The target is the hydrogenase nickel incorporation protein HypA from Gammaproteobacteria: MHEQSLIKNLIEKIRQLSADEDGKVVGVKLRLGALAHISPSHLREHFEQEIFGTALEGLRLEIEVLTDIHHAEAQDIVLENLQFEARDGQ

The starting design is an 83-residue minibinder: SRHYSIEFFLTAAAGATVTILEVRPNEVIFRYGGRTYRFRLEEEEEVEGEVRVTVEVERLPDGRVMLRITFEFLSPEEVAALQ

A model of the two together, with the target as the first chain:
């Protein structure tokens, strides 16, 4: 089970998308597939552990749990939305 | 098709507007308040289909401007069906 690797890869993608000098990530929404090998609470715990002490610490994390086992993303954790707040006049 | 979106909440600036400078399958460049912003996707595996990029700009009731960029990943079958 490589759950931690998947979460690290997801966070790295978020970090690259956030472009720290242009503003701050304030929210992230993930979709958790019905057949993914992690519970929502476990996903939140690992995600928060990985961002602790980084520029992403403190962002609002929303997890939408999919229930359709036949969904194309049923086995995936998918980045659905990223919310970014740019600094004034920057 | 699969998609994700990014929302930029831009602080209101007098007389400022959003100008879209470039739209590519993996990158959007825009200007607001005298600054140029670049949002870029990290390259993953090869994609045989097409990426459709939509940019929406909305003034919020509190005065902020929201720019929403949506990346839609279309399979070759989905692309064919749209034509």
């Amino acid at each position: 089970m490589h759950e931690q690797s998947l979460i690290k890869n997801l966070i790295e993608k978020i970090r690259q998308l956030s472009a720290d000098e242009d503003g701050k990530v304030v929210g992230v929404k993930l979709r958790l597939g019905a057949l993914a090998h992690i519970s929502p609470s476990h996903l939140r715990e690992h995600f928060e552990q990985e961002i602790f002490g980084t520029a992403l610490e403190g962002l609002r994390l929303e997890i939408e749990v999919l229930t359709d086992i036949h969904h194309a993303e049923a086995q995936d954790i998918v980045l659905e939305n990223l919310q970014f707040e740019a600094r004034d006049g920057q | 098709s699969r998609h994700y979106s990014i929302e930029f909440f831009l602080t209101a600036a007098a007389g400022a507007t959003v100008t879209i400078l470039e739209v590519r399958p993996n990158e959007v460049i825009f200007r607001y308040g005298g600054r140029t912003y670049r949002f870029r996707l990290e390259e993953e595996e090869e994609v045989e289909g097409e990426v459709r990029v939509t940019v929406e700009v909305e003034r919020l009731p509190d005065g902020r401007v929201m720019l929403r960029i949506t990346f839609e990943f279309l399979s070759p079958e989905e692309v064919a069906a749209l034509q």

The site centres on a strand near the target's C-terminus, with a helix and loops beside it. The binder lays its first strand along this edge, and its Ser5, Glu7 and Phe9 make backbone hydrogen bonds with target Glu80, Leu82, Phe84 and Ala86. On the flanks, binder Arg2 and Arg35 form salt bridges with target Glu73 and Asp22, respectively. Nothing here has been assayed; the structures and all effects on binding are a model's predictions.

## Variant 1: E7F

If E7F is applied to the binder, binding is predicted to go down. Glu7 pairs through its backbone with target Leu82 and Phe84 and also hydrogen-bonds to target Gln83. With phenylalanine there, the complex cannot be modelled reliably. A ring offers Gln83 no polar partner, which may be part of the cost.

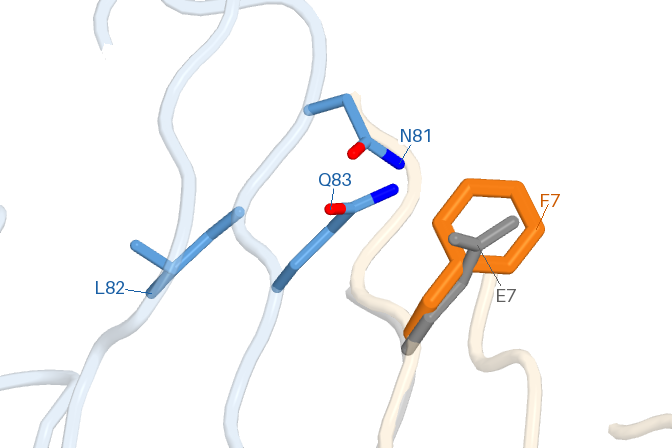
E7F laid onto the earlier pose, with the old side chain gray, the new one orange, and target Asn81, Leu82 and Gln83 blue. Dashes in these pictures mark polar contacts in a single prediction; the text follows the consensus of the predictions, so the two can differ.

## Variant 2: S5H

The S5H variant is one to drop, as it is expected to bind worse. Ser5 sits in the paired strand and hydrogen-bonds to target Asn81, whereas the histidine version finds no convincing placement. A small hydroxyl probably suits this spot better than a bulky imidazole.

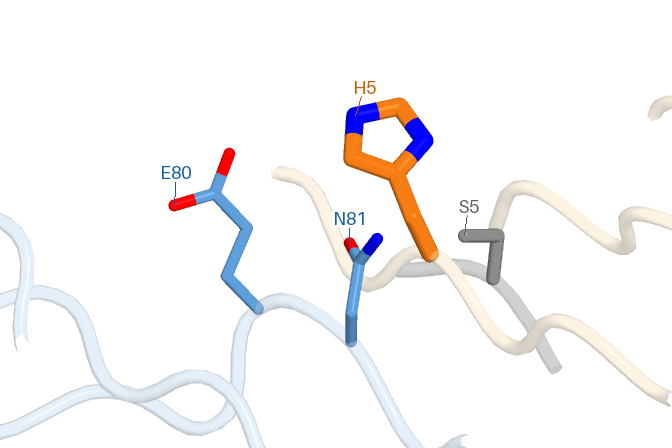
S5H beside target Glu80 and Asn81.

## Variant 3: A12K

Predicted affinity after A12K stands about level with that of the running best. Ala12, in a binder loop, only grazes target Asp88, and lysine makes no lasting contact. An opposite charge nearby is apparently not enough to make a salt bridge. The starting design stays.

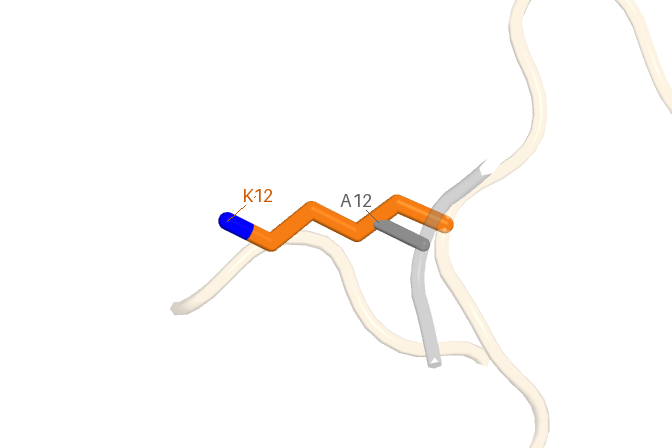
A12K, with no target residue near enough to draw.

## Variant 4: E42P

Here E42P raises predicted binding by a large margin and gives a new running best. Glu42, in a binder loop, hardly reaches target Gln16, while proline rests against both Gln16 and Leu17 on the target helix. Binder Glu45 also gains a salt bridge to target Lys13, and binder Arg35 a hydrogen bond to the backbone of target Arg87. Proline plausibly supplies a nonpolar surface while stiffening the loop in a useful shape.

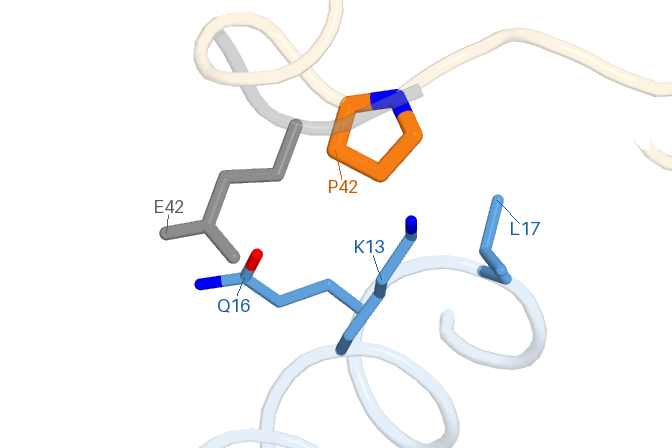
E42P with target Lys13, Gln16 and Leu17.

## Variant 5: I6S

Applied to this binder, I6S is predicted to be severely detrimental. Ile6, in the first strand, lies against target Leu82 and Phe84; with serine, no dependable binding mode emerges. Serine is likely too small and polar to cover that hydrophobic pair.

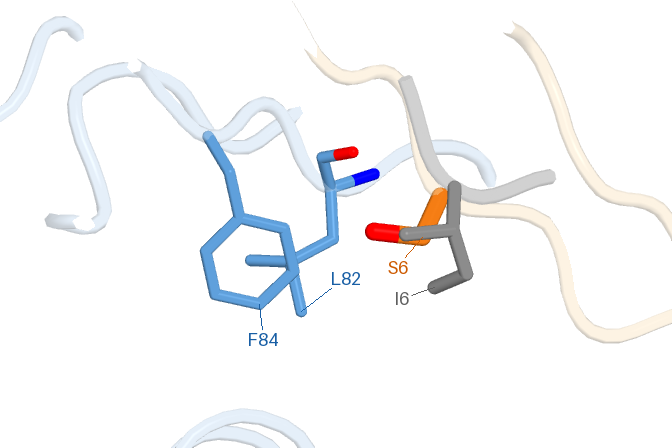
I6S superposed on the earlier pose, with target Leu82 and Phe84.

## Variant 6: R35M

The binder with R35M is computed to be a far weaker hit than the running best. Arg35 reaches from the fourth strand to hydrogen-bond with the backbone of target Arg87, and the methionine version cannot be placed with confidence. Methionine keeps much of the length but has neither hydrogen-bond donors nor charge, both of which may matter beside these acidic target loops.

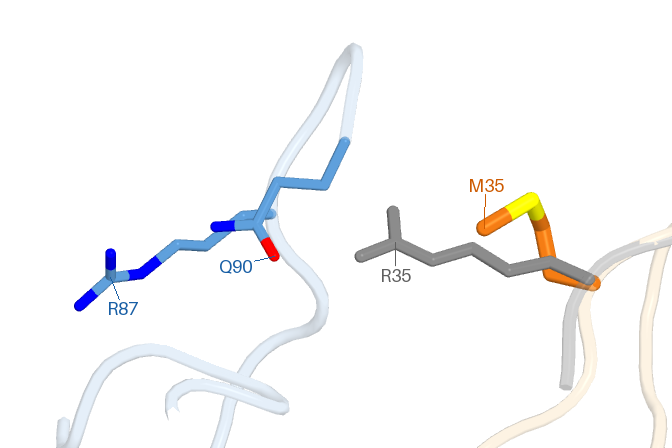
R35M laid onto the earlier pose, with target Arg87 and Gln90.

## Variant 7: Y4Q

If Y4Q is applied, binding is expected to fall steeply. Tyr4, in the first strand, spans the target's helix and strand, touching Lys13, Leu17, Leu79 and Glu80. Glutamine leaves the binding mode unresolved, presumably because an amide is poor company for the two leucines.

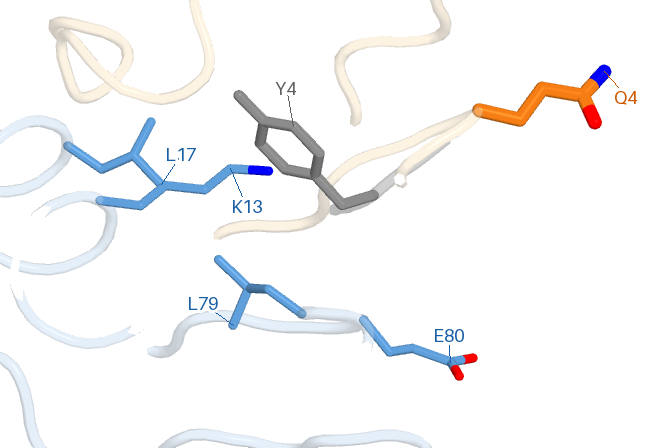
Y4Q superposed on the earlier pose, with target Lys13, Leu17, Leu79 and Glu80.

## Variant 8: Y4L

The Y4L variant is a keeper, predicted to bind the target better. Leucine retains the packing against target Leu17 and Leu79 while giving up Lys13 and Glu80, and binder Ser5 gains a backbone hydrogen bond to target Asn81. A compact aliphatic group seems to fit the leucine pair better than the broader ring. The running best now carries Y4L/E42P.

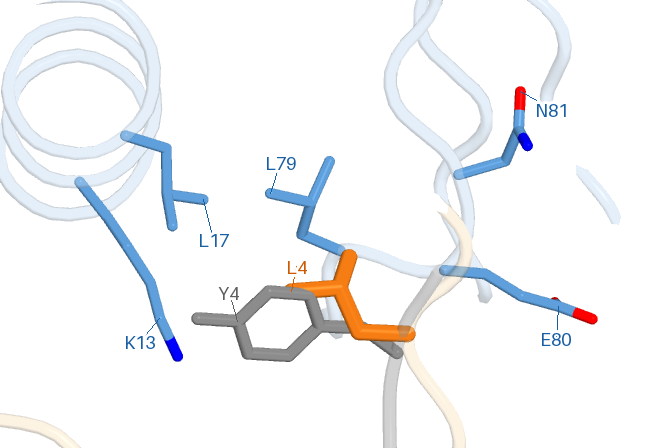
Y4L among target Lys13, Leu17, Leu79, Glu80 and Asn81.

## Variant 9: L4P

Modelled affinity after L4P stands far below that of the running best. Proline still touches target Leu17 and Leu79 and adds Glu80, and binder Leu10 picks up target Ala86. However, binder Phe8, Arg35 and Phe39 lose their respective contacts with target Glu21, Arg87 and Leu17. Proline has a constrained backbone and no amide hydrogen, so it may distort this strand and shift the rest of the interface.

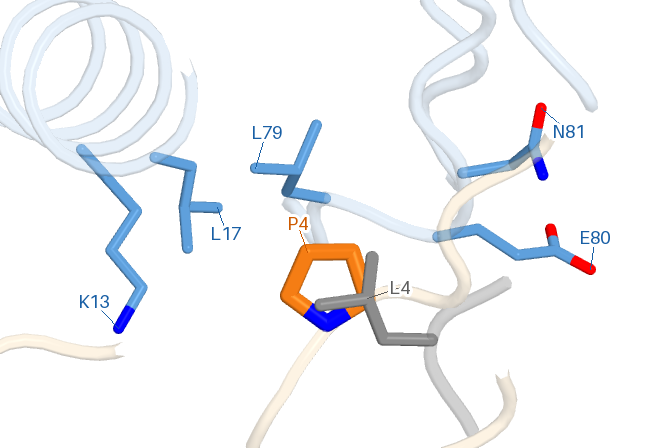
L4P with target Lys13, Leu17, Leu79, Glu80 and Asn81.

## Variant 10: H3D

Here H3D keeps predicted binding roughly steady, and His3 is retained. Both side chains merely brush target Leu79 and Glu80, so this first-strand position appears to contribute little in this background.

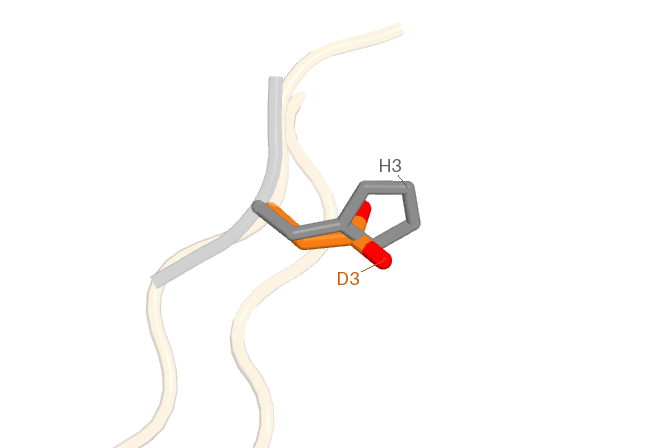
H3D, with no target residue close enough to show.

## Variant 11: I6L

Applied to this binder, I6L is predicted to weaken binding. Leucine contacts target Leu82 and Phe84, as isoleucine does. Binder Leu4 gains target Glu80 and binder Tyr37 gains target Asp22, while binder Phe8 loses target Glu21. These exchanges do not clearly explain the decline; isoleucine's β-branched shape, which favors strands, may matter.

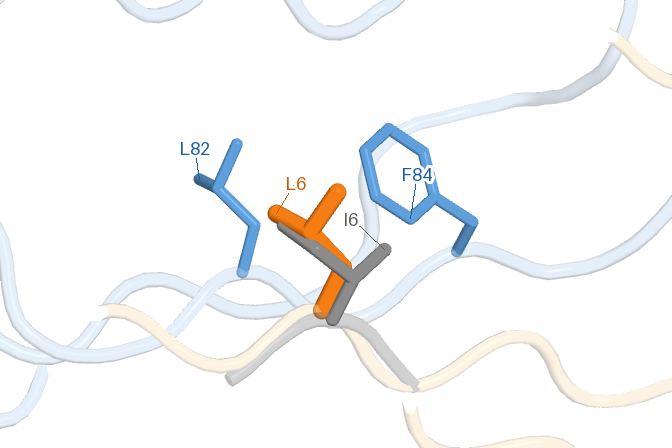
I6L against target Leu82 and Phe84.

## Variant 12: Y37W

The binder with Y37W is modelled as a hit comparable to the running best. Either ring reaches from the fourth strand to target Ala86. Binder Glu7 loses its packing against target Gln83, and binder Arg35 its bond to target Arg87, at no evident net cost. The larger aromatic seems tolerated, but tyrosine stays.

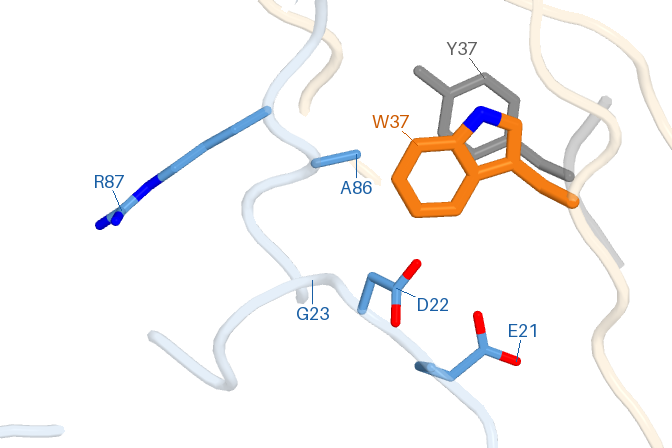
Y37W with target Glu21, Asp22, Gly23, Ala86 and Arg87.

## Variant 13: Y37L

If Y37L is applied, predicted binding drops sharply. Tyrosine leans on target Ala86, whereas the leucine version yields no trustworthy complex. Since tryptophan is accepted, the position probably needs a broad aromatic surface, and hydrophobicity alone falls short.

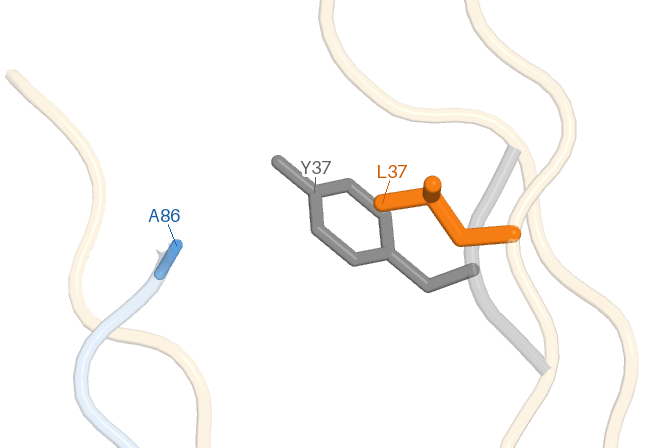
Y37L laid onto the earlier pose, with target Ala86.

## Variant 14: F9T

The F9T variant is dropped, with worse computed binding. Threonine preserves the backbone hydrogen bonds to target Phe84 and Ala86 but loses the ring's packing against target Gln83. A new hydrogen bond from binder Glu7 to target Asn81 apparently fails to compensate, which suggests that the ring adds something beyond strand pairing.

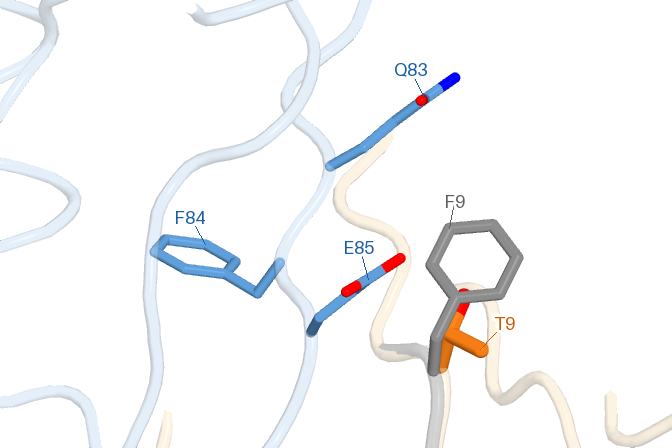
F9T beside target Gln83, Phe84 and Glu85.

## Variant 15: F8V

Predicted affinity after F8V stands above that of the running best, so the replacement is carried forward. Phe8 presses against target Glu21 and Phe84, while valine only skims Phe84 and Ala86. Binder His3 and Leu4 gain packing against target Glu80, and binder Phe9 against target Glu85. Meanwhile binder Ser5 loses its backbone bond to target Asn81, and binder Ile6 its packing against target Leu82 and Phe84.

This mixed picture does not explain the gain. One possibility is that a smaller, strand-favoring side chain lets the paired strands settle more comfortably.

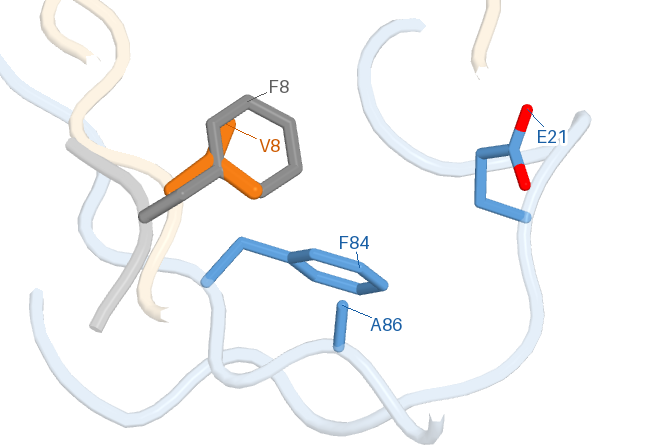
F8V with target Glu21, Phe84 and Ala86.

## Variant 16: T70R

Here T70R leaves expected binding about where it is and is not retained. Neither side chain at this position on the binder's sixth strand keeps any contact with the target, which fits the flat result.

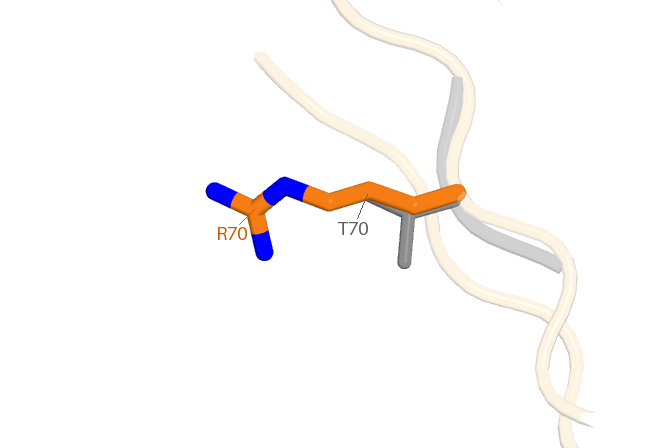
T70R, with no target residue within drawing distance.

## Variant 17: L4Y

Applied to this binder, L4Y is predicted to be detrimental. Tyrosine touches the same target residues as leucine: Leu17, Leu79 and Glu80. Binder His3 loses its packing against target Glu80, while binder Ser5 regains its backbone bond to target Asn81. That bond is therefore a poor guide to the outcome, whereas the preference for leucine holds with either Phe8 or Val8 in the binder.

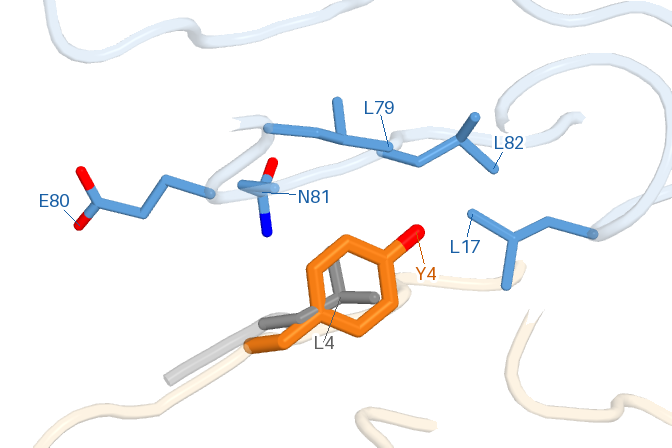
L4Y among target Leu17, Leu79, Glu80, Asn81 and Leu82.

## Variant 18: E7K

The binder with E7K is predicted to be a much weaker hit than the running best. Glu7 both hydrogen-bonds to target Gln83 and lies against it, in the middle of the strand pairing; lysine gives no credible docking. As phenylalanine also fares worse, glutamate's ability to accept a hydrogen bond may be what counts.

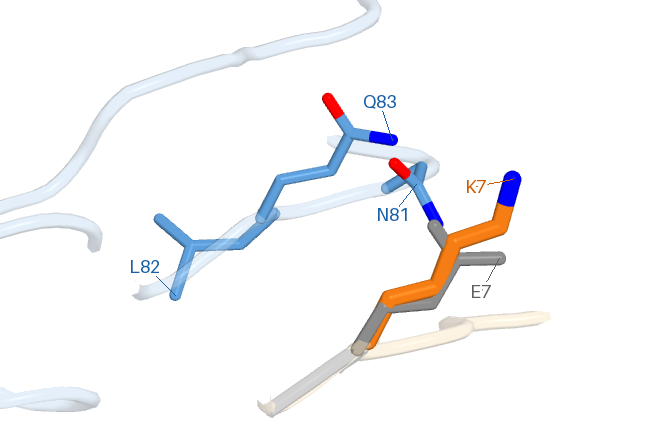
E7K superposed on the earlier pose, with target Asn81, Leu82 and Gln83.

## The final design and what the target wants

The best design overall is Y4L/F8V/E42P, confidently modelled and predicted to bind far better than the start: SRHLSIEVFLTAAAGATVTILEVRPNEVIFRYGGRTYRFRLPEEEEVEGEVRVTVEVERLPDGRVMLRITFEFLSPEEVAALQ

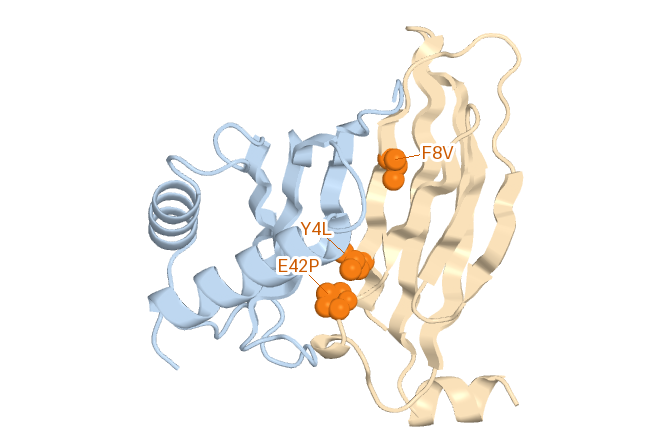
The final complex, with the target pale blue, the binder pale orange and the side chains changed by Y4L/F8V/E42P as orange spheres.

The predictions favor a binder strand paired with target Glu80 to Ala86 through the backbones of binder positions 5, 7 and 9. Among the side chains compared, they prefer a small polar serine at 5 for target Asn81, glutamate at 7 for target Gln83, and phenylalanine at 9 across target Gln83 and Glu85. The alternating positions do best with aliphatic residues: leucine at 4 against target Leu17 and Leu79, isoleucine at 6 and valine at 8. The preference at 6 is tested only alongside binder Phe8, before Ile6 loses its packing.

Beyond that strand, the predictions favor proline in the loop at 42, against target Lys13, Gln16 and Leu17. They also favor arginine at 35, which in the final complex bonds to the backbone of target Arg87 and forms a salt bridge with target Glu21, and an aromatic ring at 37, now also against Glu21. Binder Arg2, Arg38, Glu45 and Arg64 add salt bridges to target Glu73, Asp20, Lys13 and Glu85, respectively, although no variant tests them. The replacements at binder positions 3, 12 and 70 make little difference.

The predictions argue against polar replacements at 4 or 6, proline within the strand at 4, and bulky rings at 5 or 8. They also disfavor giving up the carboxylate at 7, the arginine at 35, or the aromatic rings at 9 and 37.